# Side-chain swaps in a minibinder against a DUF6876 protein

The target is a DUF6876 domain-containing protein from Bacteroidota.

Target sequence: MKKPDISANEFYNHFIGTENYYRYPFGLLLTDGVKAVADEEKCYWFLDAIASYQFEEKFKNREFQVWKIERIENTKFKLSATNGNNKVLVSQDIEFSDFFFSEFTIWKEGDVLLLPSEH

Starting binder: MNPYEVLGLPGVPEEAVEAAERHVRRSRELARELGLEEEYREMRRELDEDPGLRDAFYRYMALQMYVEGEPPRAFAPILMRYLAVKRVYRAFQ

All structures here are computer models, and every effect on binding is predicted from them rather than measured.

## Round 1: Position 70

The first swap is E to Q at position 70, in a binder loop that only grazes target K42. Predicted binding is unchanged, so the starting design remains the reference, the best design so far. Glutamine also just brushes K42, suggesting that the charge matters little in this pose.

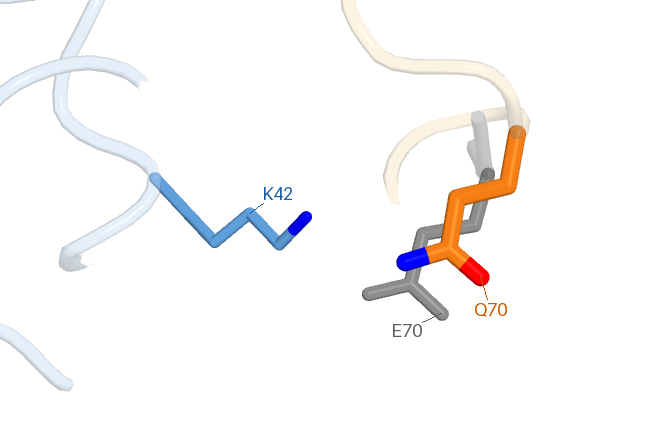
E to Q at position 70, with the old side chain gray, the new one orange and target K42 blue. Only one of the repeated predictions is pictured each time, with dashes for its possible hydrogen bonds; the description keeps to bonds found in a majority of the models.

## Round 2: Position 81

R to L at position 81, in helix 5, replaces an arginine that forms a salt bridge with target D48. The variant comes out behind in the prediction. Leucine cannot be placed reliably in the model, so the lost bridge is only one possible cause.

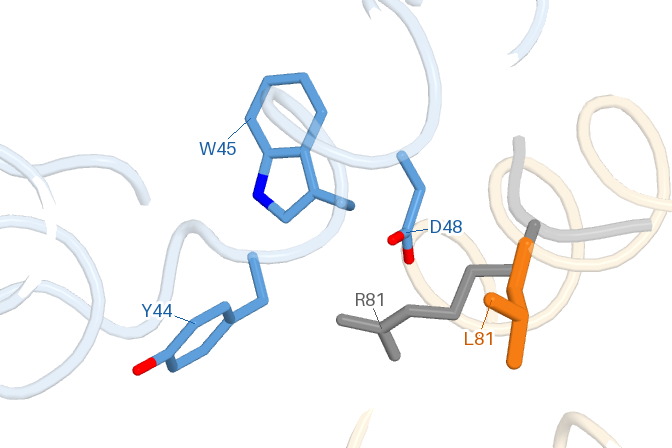
R to L at position 81, with target Y44, W45 and D48.

## Round 3: Position 76

A to H at position 76 enlarges a helix 5 residue resting against target F96. The swap is predicted to boost binding greatly and enters the reference.

Histidine reaches both F96 and S97 of the target, probably filling space beside this loop that alanine leaves empty. Elsewhere, binder E70 gains a salt bridge to target K42, while binder V67 and A74 lose touch with target Y44 and F96, respectively.

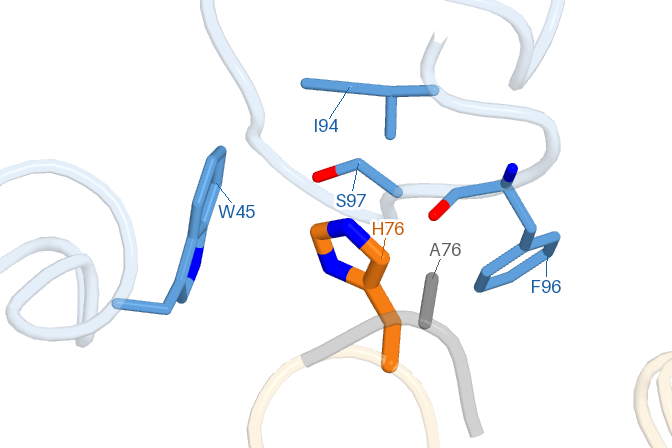
A to H at position 76, with target W45, I94, F96 and S97.

## Round 4: Position 81

R to E at position 81 reverses the charge paired with target D48. Predicted binding is about the same, and arginine stays. Glutamate sits near the like-charged D48 but leans on target W45, and binder V67 regains target Y44. These contacts may compensate, and the salt bridge appears dispensable here.

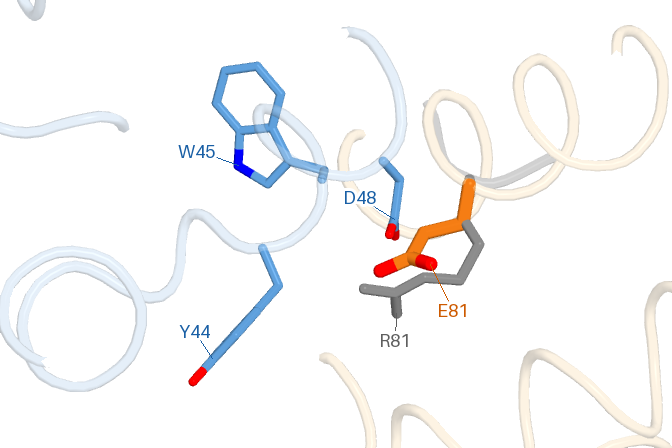
R to E at position 81, beside target Y44, W45 and D48.

## Round 5: Position 67

V to I at position 67 alters a helix 4 residue with no consistent target contact in the reference. This variant is predicted to bind more tightly and becomes the reference. Isoleucine's extra carbon apparently supplies the reach to meet target P25 and Y44, both good nonpolar partners. Binder H76 also gains a hydrogen bond to the backbone of target D98.

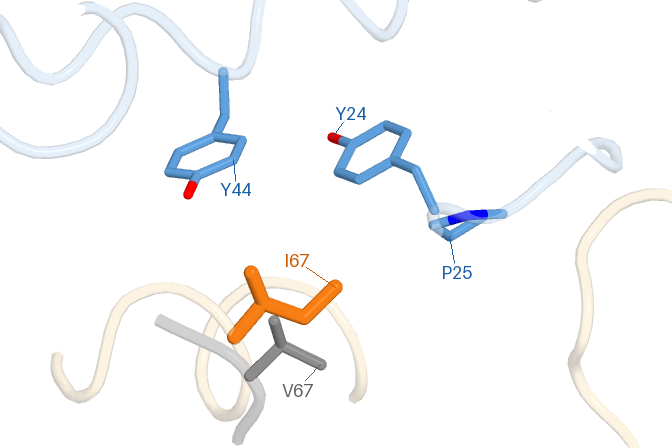
V to I at position 67, with target Y24, P25 and Y44.

## Round 6: Position 87

R to Y at position 87 replaces a helix 5 arginine that lies against target S52 and Y53, hydrogen-bonding to both. Predicted binding is sharply reduced. Tyrosine touches S52 and bonds to target E56, but both original bonds disappear, as do those from binder H76 to target D98. A rigid ring probably cannot follow arginine's path.

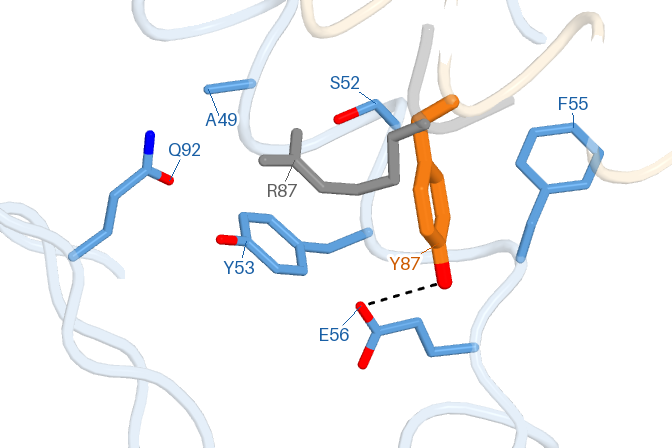
R to Y at position 87, with target S52, Y53 and E56.

## Round 7: Position 76

Next is H to R at position 76, where histidine touches target W45, F96, S97 and D98 and hydrogen-bonds to D98. The swap is predicted to impair binding severely. Arginine meets target I94 and F96 and bonds to the F96 backbone, but gives up the other partners. The compact ring seems to fit this site better than a long, flexible chain.

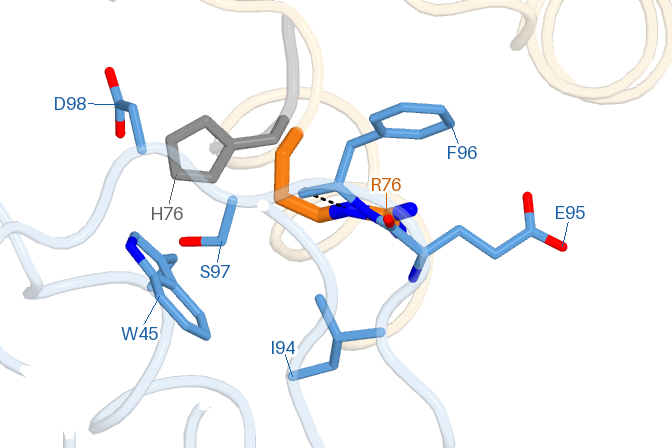
H to R at position 76, with target W45 and I94 through D98.

## Round 8: Position 87

R to L at position 87 puts a nonpolar side chain where arginine bonds to target S52 and Y53. It comes out far behind in the prediction. Leucine still touches both residues but cannot hydrogen-bond to them, which suggests that contact alone is insufficient here.

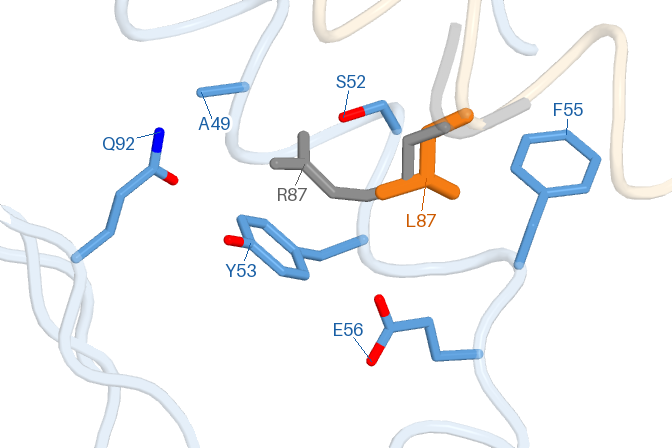
R to L at position 87, near target S52, Y53 and E56.

## Round 9: Position 36

L to K at position 36 adds a charge in helix 3, where leucine rests on target F96. The variant is predicted to bind much more weakly. Lysine lies against target E95 instead, and binder H76 loses its bond to the target D98 backbone. Giving up nonpolar cover on the F96 ring is a plausible cost.

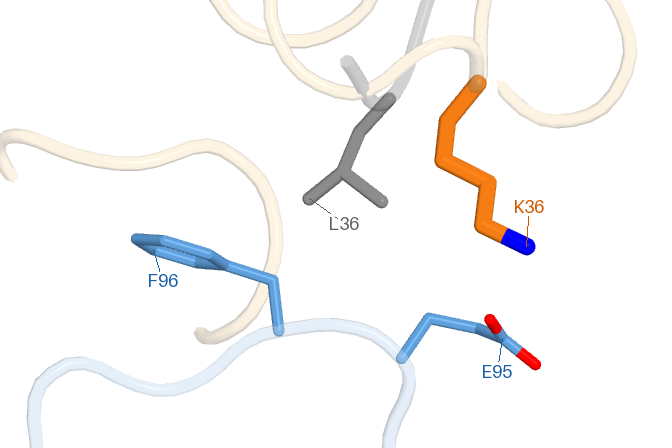
L to K at position 36, with target E95 and F96.

## Round 10: Position 80

M to R at position 80 changes a helix 5 residue nestled against target W45 and I94. This is predicted to diminish binding. Arginine keeps W45 but loses I94, and its charged tip is probably a poor match for this hydrophobic patch.

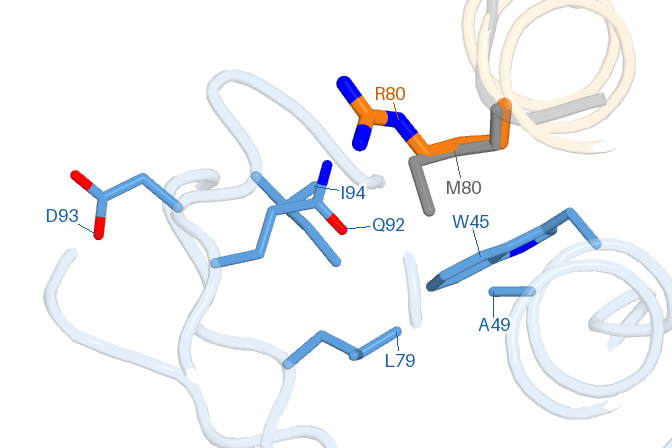
M to R at position 80, with target W45, Q92 and I94.

## Round 11: Position 88

V to H at position 88 replaces a helix 5 valine touching target F26, S52 and F55. Predicted binding is greatly reduced. Histidine retains both phenylalanines but not S52, and binder V6 no longer rests against target F26. The larger, more polar ring may disturb a snug hydrophobic cluster.

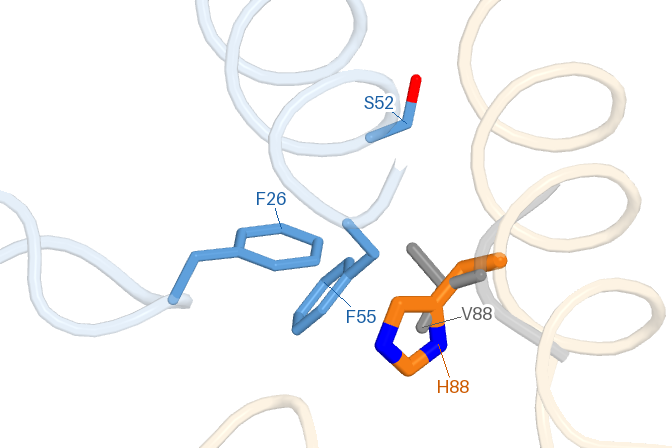
V to H at position 88, with target F26, S52 and F55.

## Round 12: Position 87

With R to H at position 87, a polar ring replaces the arginine bonded to target S52 and Y53. The variant comes out behind in the prediction. Histidine touches both and hydrogen-bonds to target S52 and E56, but not Y53. Keeping part of the polar network may explain why it costs less than leucine or tyrosine.

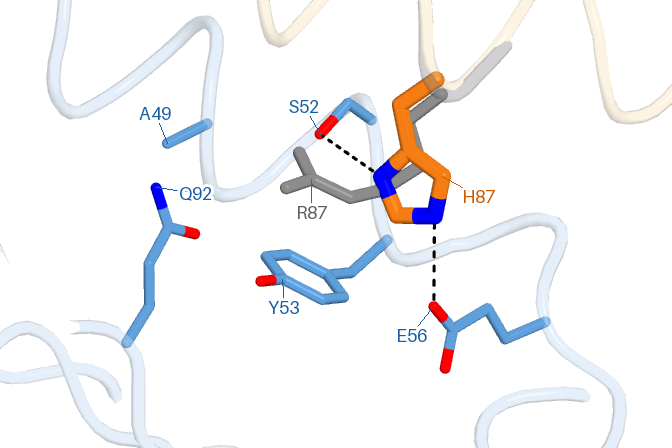
R to H at position 87, beside target S52, Y53 and E56.

## Round 13: Position 87

R to F at position 87 offers target S52 and Y53 a nonpolar ring in place of their hydrogen-bond partner. The swap is predicted to diminish binding markedly. Phenylalanine meets target S52, F55 and E56 without hydrogen bonds. Binder L36, H76 and M80 also lose contacts, so the disturbance seems to spread.

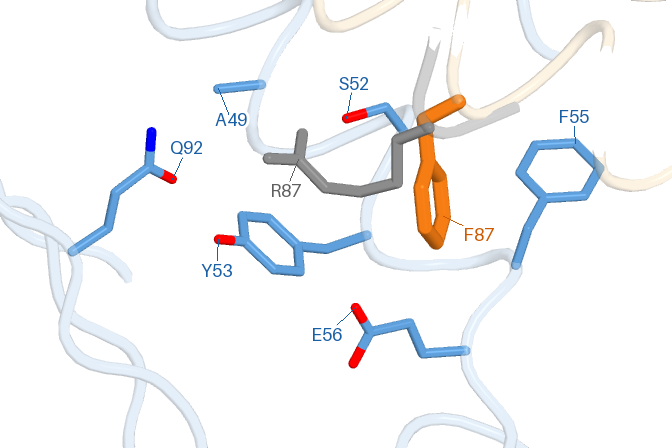
R to F at position 87, with target S52, Y53, F55 and E56.

## Round 14: Position 34

L to E at position 34 puts an acid in helix 2, where leucine touches target F96. Predicted binding is improved, and the swap joins the reference. Glutamate still touches F96 and gains no partner, while binder H76 stops resting against target D98. The contacts do not explain this gain.

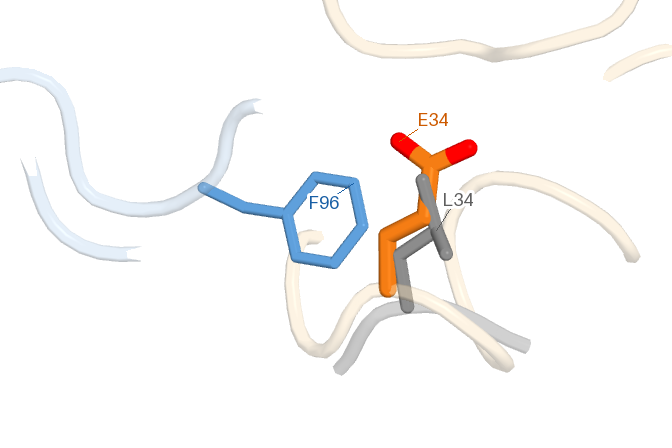
L to E at position 34, beside target F96.

## Round 15: Position 84

A to K at position 84 lengthens a helix 5 residue sitting against target D48. The variant is predicted to bind far more weakly. The model yields no trustworthy placement for lysine. Despite the opposite charge nearby, there may simply be too little room for it.

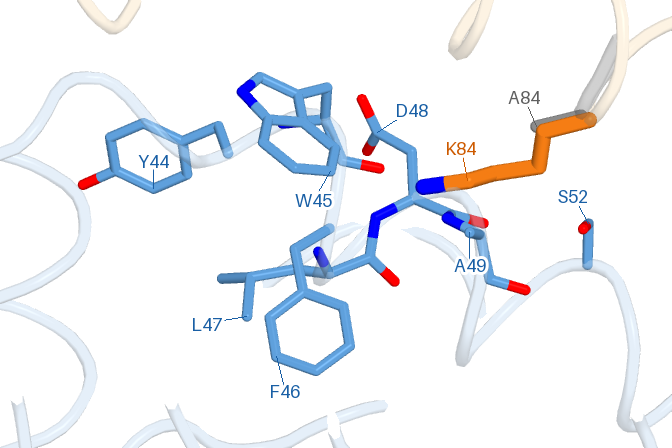
A to K at position 84, overlaid on the reference pose, with target W45, D48, A49 and S52.

## Round 16: Position 80

M to Y at position 80 brings an aromatic ring to methionine's place against target W45 and I94. The two come out level in the prediction, so methionine stays. Tyrosine keeps both partners and bonds to the backbone of target E95 and F96. Binder H76 gains loop contacts but loses target W45, so the changes may offset one another.

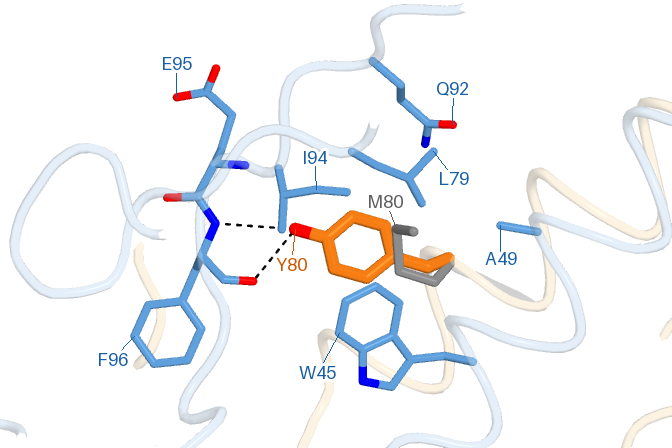
M to Y at position 80, with target W45, I94, E95 and F96.

## Round 17: Position 87

R to N at position 87 shortens a side chain that bonds to target S52 and Y53 and, in this reference, forms a salt bridge with target E56. The swap is predicted to impair binding. Asparagine only skims S52. It is polar but probably too short for the job.

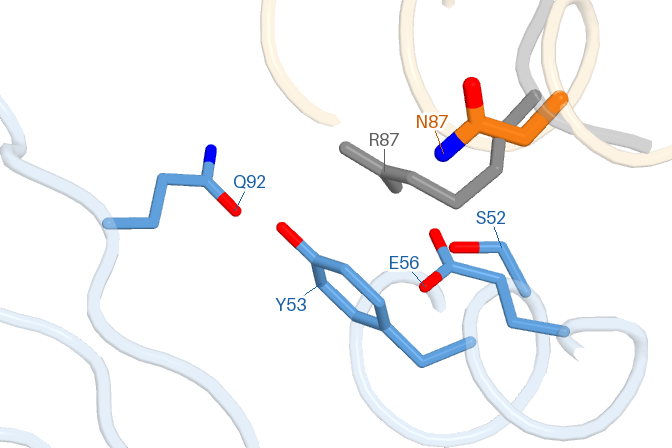
R to N at position 87, near target S52, Y53 and E56.

## Round 18: Position 64

Q to H at position 64 changes a helix 4 residue hydrogen-bonded to target Y24. Predicted binding is essentially unchanged, and glutamine is kept. Histidine preserves the bond and lies against target Y24 and Y44, while binder V6 loses its packing with target F26, perhaps cancelling any benefit.

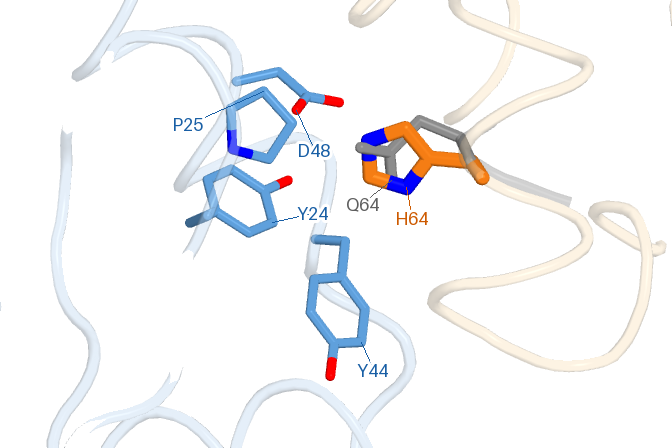
Q to H at position 64, with target Y24, P25, Y44 and D48.

## Round 19: Position 77

P to V at position 77 replaces a helix 5 proline lying against target W45. The variant comes out neither ahead nor behind in the prediction, so proline remains. Valine makes the same contact, suggesting that either small nonpolar residue serves.

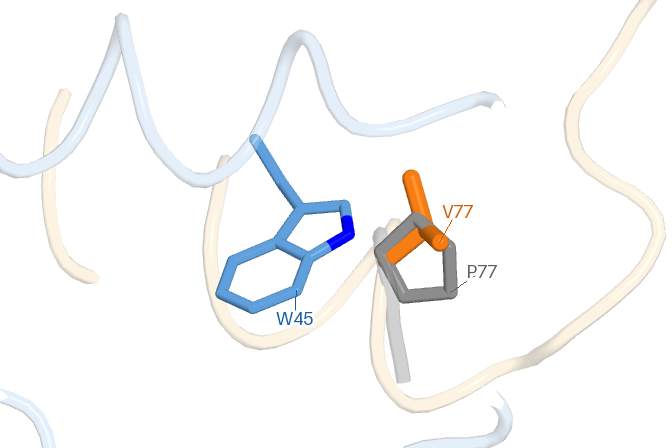
P to V at position 77, beside target W45.

## What the predictions favor for this target

The best design carries A to H at position 76, V to I at position 67 and L to E at position 34. It is predicted to bind far more tightly than the start.

Final binder: MNPYEVLGLPGVPEEAVEAAERHVRRSRELAREEGLEEEYREMRRELDEDPGLRDAFYRYMALQMYIEGEPPRAFHPILMRYLAVKRVYRAFQ

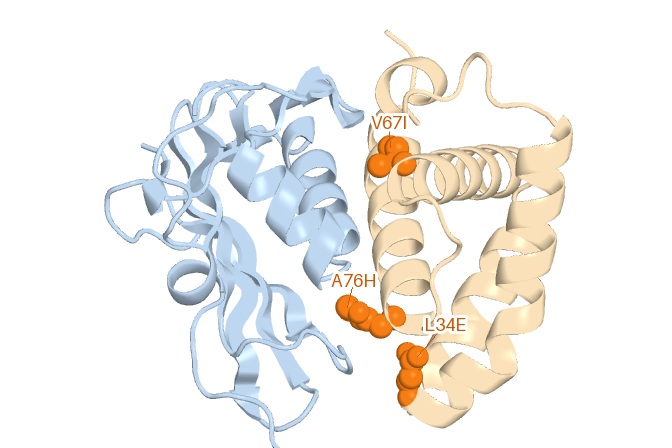
The final complex, with the target pale blue, the binder pale orange and side chains that differ from the start as orange spheres.

Binder helix 5 carries much of the modelled interface. The predictions favor histidine at 76, against target W45 and the loop around F96, over alanine or arginine. At 87 they favor arginine, whose length and polar tip engage target S52, Y53 and E56. Every replacement tried falls behind, especially leucine, phenylalanine and tyrosine.

The target's nonpolar patches are best matched by binder isoleucine at 67 for P25 and Y44, leucine at 36 for F96, methionine or tyrosine at 80 for W45 and I94, and valine at 88 for F26 and F55. Glutamate is favored at 34, for unclear reasons. Binder V6, L7, Y60, E68 and F92 also make contact but remain untested.

Positions 64, 70 and 77 each tolerate the alternative tried, and 81 accepts glutamate, though leucine fares worse. The predictions argue against positive charge at 36 or 80, a bulky polar ring at 88, and lysine in place of the small alanine at 84.